The target is a DUF3783 domain-containing protein from an Eggerthellaceae bacterium.

Target sequence: MAKKQGKKGKGGGKAAGGAGAGGPLAALFNLDAGTSRGDAVRAVLAQQGIRAKTVTVDMLGDPVGAIAGLTGFRHLKKPFEGEPPQVEFMLLHKVAGGRLDELLAALREADAVVGCKAQVTQHNRLWPFATLVNEVSREHEAMSAAADRTK

Starting binder sequence: NSYMKFKKEETFELGRLNKKQADEFIYVLPKFLYDNSKKIQPKIVELEFDENGNLIELIAKFAGKKKKDVEKFDKKLKKLVKKLVKKLKSQ

The two are predicted to dock like this:
């Protein structure tokens, strides 16, 4: 049975027009609920109307499309091999244009900026999630080093 | 940064995989990528569908630190795609 995004008893009503897979989503790694950082980020996401999803270590090998809940993409059900990435990461789906700008501004205001983040694209939806995290982490580090040199 | 400076791009014509065949292709390909990406960074992995929802094309760009690793991955990818399409169409 597919995971249902709708509410039992229909208390959530018509918001379920985005039956889980249709609305804006942020998938969070190393930003668990119950931690200071994770709670801060999740609070901003909730304020912005963006659903938060937790990525666990067993999902690191999944395609990005499965993390984002795209139709046709499946969890691989394979143990992740190797050392898990150590960075905070935020994968964004259907958060674009002005909505992205508002999210980034709200994160800055709340002192909850996540340095490593990426959008789901038609380029990366088949990538292993951990591969995307490592690529973005490496790019983020390179950009930070370049910025320091140009102060 | 030239961290992974050896690159390759492949375009595969898949010959119209219907919905069921495409779903299996979309399951198997990420599994292959997961199993074979320790030395290979995917850069672009795109699927193209026709107007009826059939999967018709795969575009894959990838990079690695060593030319031989990129060439080995490329060879494995070509073999996988060819075998997988043949298997799916024979069912």

All structures and binding effects described here are computed, not measured.

The first mutant changes the binder's D to N at position 23 and Y to Q at position 27, which is predicted to impair binding severely. Both sites lie in helix 1, where D23 only grazes target G72 and R74, while Y27 rests against target R74 and L76. The mutant cannot be placed reliably on the target. Losing the ring's nonpolar surface is a plausible cause, but the two effects are not separated.

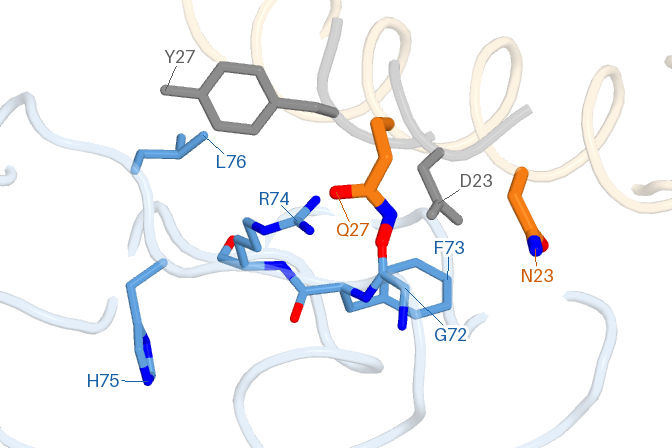
D23N and Y27Q near target G72, R74 and L76, with old side chains in gray, new ones in orange and target residues in blue. The close-ups each come from a single predicted structure, whose polar contacts are dashed; the text goes by what most predictions agree on, which may be fewer bonds.

With I to P at position 44, the binder is predicted to grip the target far less tightly. I44, in strand 2, lies against target H123, and the mutant has no dependable bound model. Proline lacks an amide hydrogen and restricts the backbone, so it may distort the strand where neighboring V45 forms a backbone hydrogen bond with target H123.

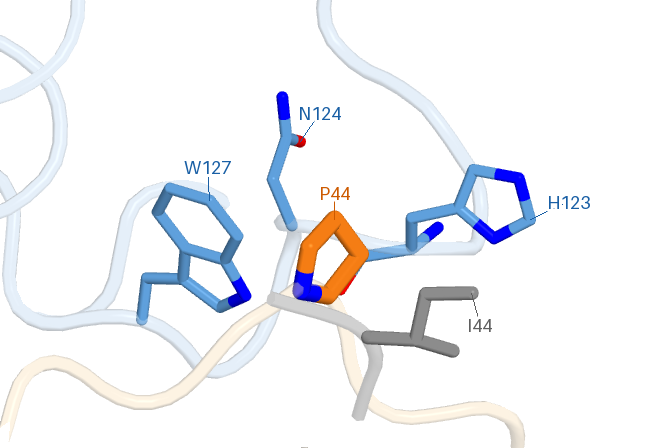
I44P, overlaid on the earlier design's pose, with target H123, N124 and W127.

Once P to N at position 30 and E to I at position 46 are combined, binding is expected to fall sharply. In helix 1, P30 contacts target P63 and L126; in strand 2, E46 touches target Q122 and hydrogen-bonds to H123. No convincing complex emerges. Asparagine may suit its nonpolar neighbors poorly, and isoleucine cannot make the side-chain hydrogen bond, so either could contribute.

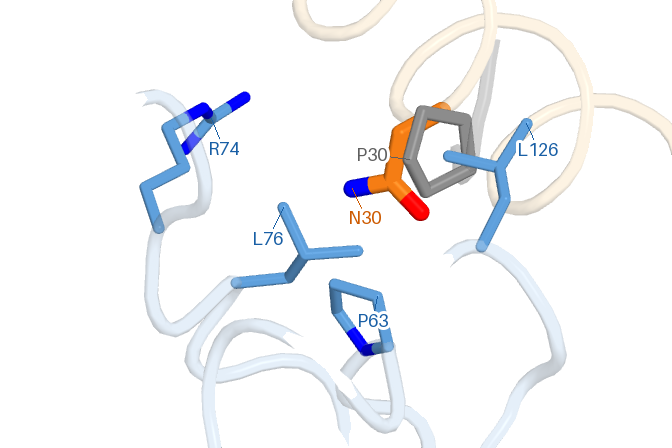
P30N with target P63, L76 and L126.

Introducing E to D at position 24 and Y to K at position 34 greatly weakens predicted binding. Both are in helix 1, where E24 forms a salt bridge with target R74. Y34 sits among target G61, K78, F80 and P128 and hydrogen-bonds to the backbone of P79 and E81. The mutant's position on the target is uncertain. Lysine probably cannot replace so well-connected a ring, although the shorter acid may also matter.

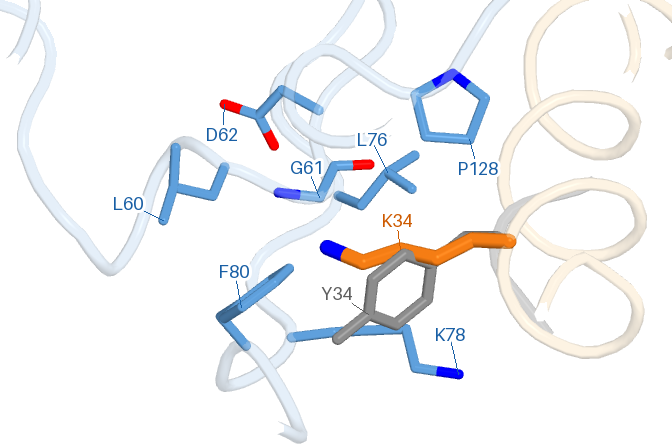
Y34K, overlaid on the earlier design's pose, with target G61, K78, F80 and P128.

The form with V to R at position 45 holds the target much less firmly in the prediction. Besides its backbone bond to target H123, V45 nestles against target L126 and W127. Arginine leaves no well-defined binding mode, suggesting that a long, charged side chain does not fit this hydrophobic site.

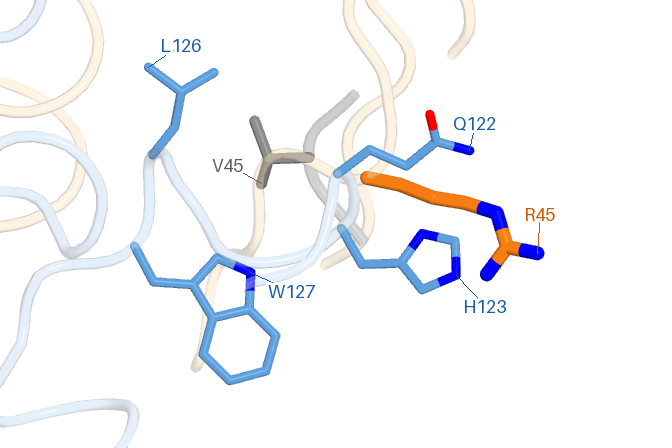
V45R, overlaid on the earlier design's pose, with target H123, L126 and W127.

For D to E at position 35, binding is expected to drop steeply. D35, in helix 1, forms a salt bridge with target K78, and the mutant cannot be docked with confidence. Glutamate keeps the charge and adds only one methylene group, so the contacts do not explain so large a loss.

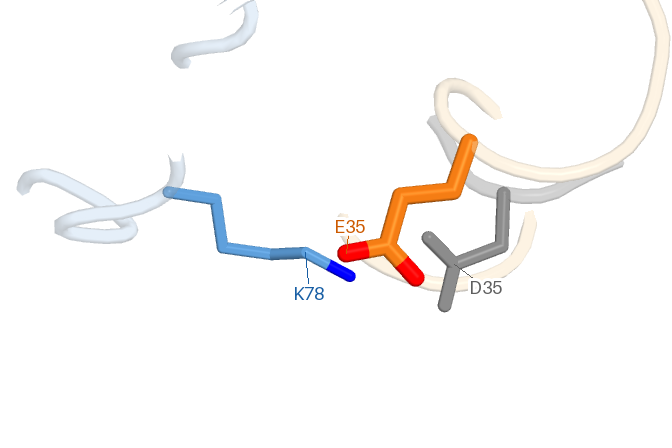
D35E, overlaid on the earlier design's pose, with target K78.

Placed in the current lead, still the starting design, Y to K at position 27 is predicted to damage binding badly. The tyrosine's contacts with target R74 and L76 give way to an unresolved interface. Lysine removes the ring and brings a positive charge near target R74. Together with the earlier glutamine mutant, this suggests that the site prefers a hydrophobic side chain.

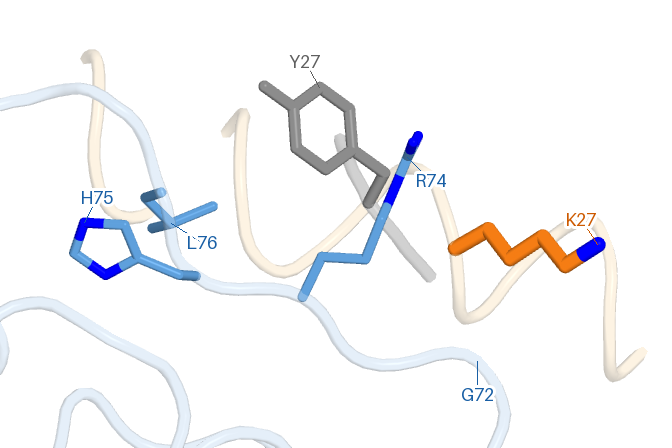
Y27K with target R74, H75 and L76.

The binder carrying Q to L at position 41 and K to L at position 43 is predicted to grip more tightly. In strand 2, Q41 touches target E135, whereas L41 also reaches target W127. K43 pairs with target E135 but lies near the like-charged R138; L43 has neither interaction and just brushes target W127. Binder P42 gains a backbone hydrogen bond to target W127 and loses contact with T131, while binder V45 loses contact with target W127. Hydrophobic packing and relief of repulsion could both help, and neither substitution can be credited alone. This mutant becomes the current lead.

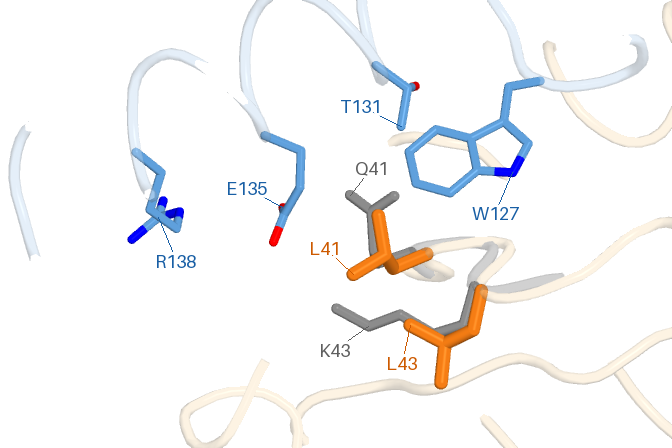
Q41L and K43L with target W127, T131, E135 and R138.

When V to Y at position 45 is added, binding is expected to decrease markedly. The lead's V45 bonds to the target H123 backbone and lies against target L126, but tyrosine yields no trustworthy pose. Since both arginine and tyrosine fare poorly, the limit is probably space, with compact valine letting the backbones approach closely.

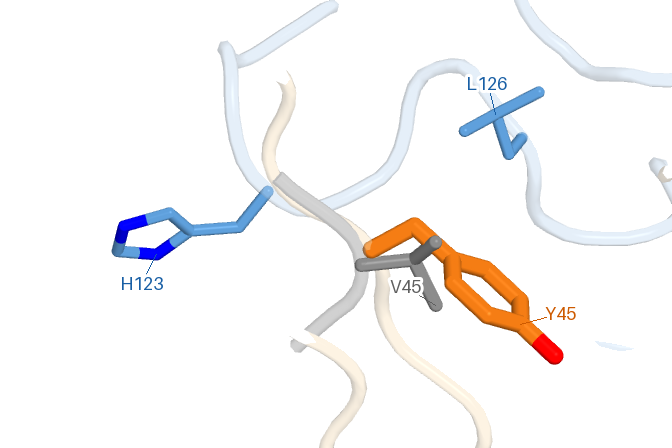
V45Y, overlaid on the earlier design's pose, with target H123 and L126.

Swapped into the current lead, I to K at position 26 boosts predicted binding. In helix 1, I26 contacts target F73. K26 keeps that contact, adds target G72 and hydrogen-bonds to the backbone of target T71. Elsewhere, binder L29 meets target L126, and binder Y34 loses contact with target F80. Lysine seems to suit this loop because its hydrocarbon stem can pack while its amine reaches polar atoms. The substitution is carried forward.

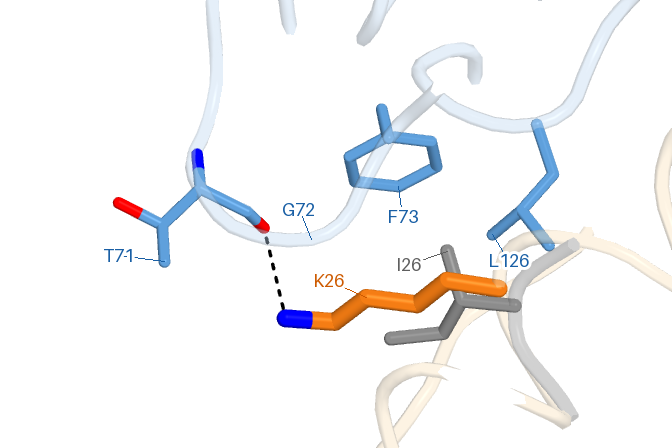
I26K with target T71, G72 and F73.

The form with P to A at position 30 is modelled as binding more tightly than the current lead. P30 touches target P63 and L126, and A30 only P63. However, binder Y34 gains target L76 and regains F80, and binder E46 settles against target H123. Binder K26 loses its hydrogen bond to target T71 and its contact with G72. Replacing proline with a small residue may relax helix 1 and seat it better, which the larger, polar asparagine may not allow. A30 joins the lead.

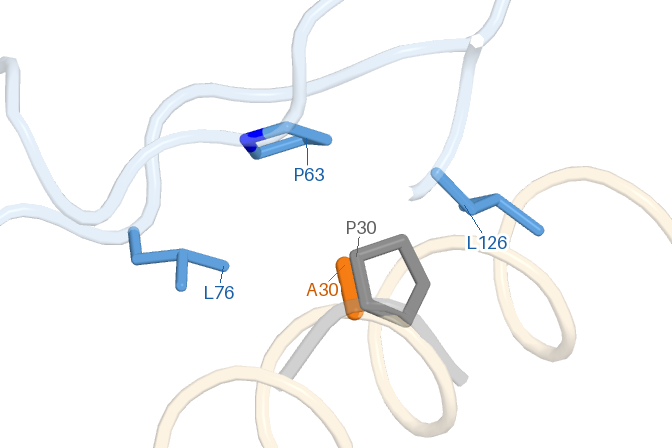
P30A with target P63, L76 and L126.

With Y to L at position 27 and E to F at position 46, binding is expected to stay about level. L27 retains the tyrosine's contact with target R74 but not L76, while F46 keeps target H123 and adds Q122. The effects may offset each other, but position 27 apparently need not be aromatic, nor position 46 acidic. The lead is unchanged.

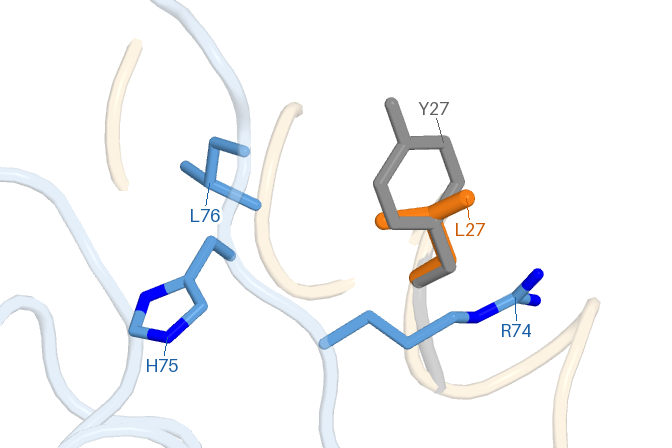
Y27L with target R74, H75 and L76.

Changing K to N at position 19 and K to L at position 31 scarcely alters predicted binding. In helix 1, K19 only skims target T71, and N19 makes no lasting contact. L31 keeps the lysine's contact with target L76 and adds K78, while binder K26 regains target G72. These shifts appear peripheral, and neither substitution is kept.

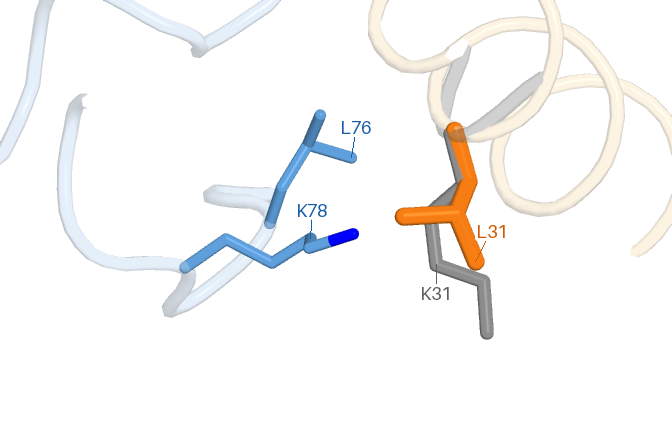
K31L with target L76 and K78.

The binder with K to I at position 5 is predicted to grip about as tightly as the current lead. Neither side chain at this loop position stays in contact with the target, which probably explains the indifference, although binder Y3 newly packs against target E135. K5 is retained.

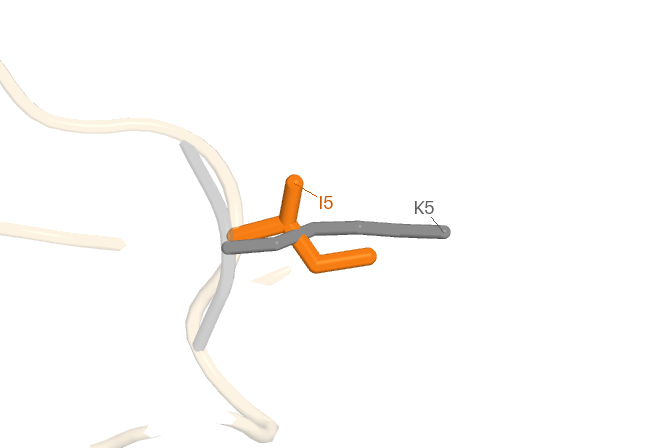
K5I, with no target residue close enough to be drawn.

Given A to G at position 30, binding is expected to remain much the same. G30 gives up alanine's contact with target P63 and only lightly meets target L76 and L126, while binder K31 gains target K78. The earlier benefit therefore seems to come from a small, non-proline residue more than from the methyl group. The lead keeps A30.

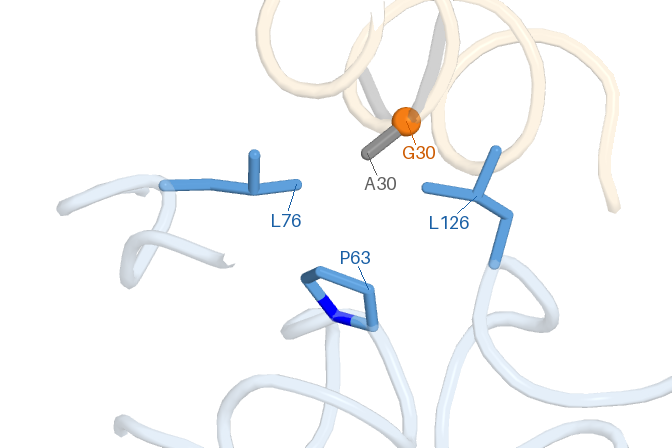
A30G with target P63, L76 and L126.

Introduced into the current lead, P to I at position 42 is predicted to impair binding heavily. P42, in strand 2, lies against target W127 and hydrogen-bonds to it through its own backbone. I42 keeps the packing without the bond, and contacts are lost between binder L41 and target W127 and between binder E46 and target H123. Proline's rigidity probably holds this stretch in a shape that fits the target.

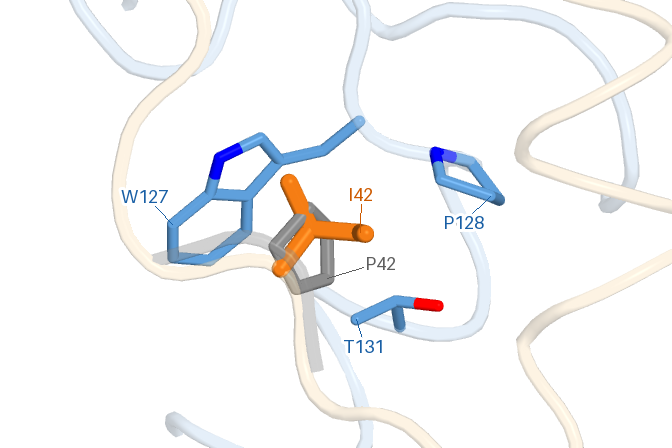
P42I with target W127, P128 and T131.

The best design combines I to K at position 26, P to A at position 30, Q to L at position 41 and K to L at position 43. It is predicted to bind far better than the start, with a confidently modelled interface.

Final binder sequence: NSYMKFKKEETFELGRLNKKQADEFKYVLAKFLYDNSKKILPLIVELEFDENGNLIELIAKFAGKKKKDVEKFDKKLKKLVKKLVKKLKSQ

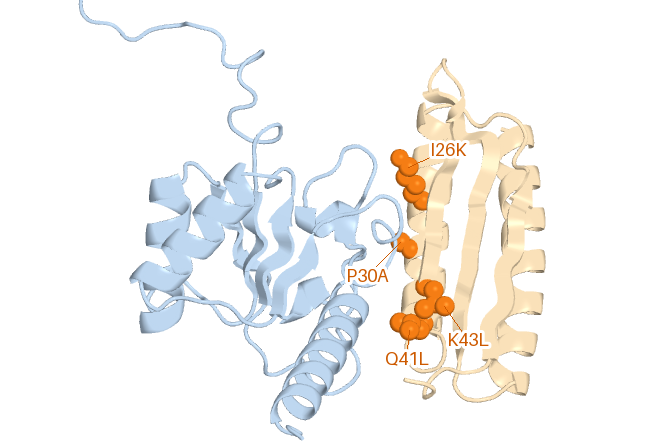
The final complex, with the target in pale blue, the binder in pale orange and side chains that differ from the start as orange spheres.

The predictions favor a binder that engages this target through both helix 1 and strand 2. On the helix, they favor lysine at position 26 beside target F73, a hydrophobic residue at 27 against target R74, alanine or glycine at 30 near target P63, and aspartate at 35 for target K78. Binder E24, paired with target R74, and the extensively contacting Y34 are best retained, although they are tested only together. On the strand, they favor leucines at 41 and 43 as a pair, proline at 42 against target W127, and compact valine at 45 beside target L126, with its backbone bonded to H123. They disfavor lysine at binder position 27, proline at 30 or 44, glutamate at 35, isoleucine at 42 and large side chains at 45.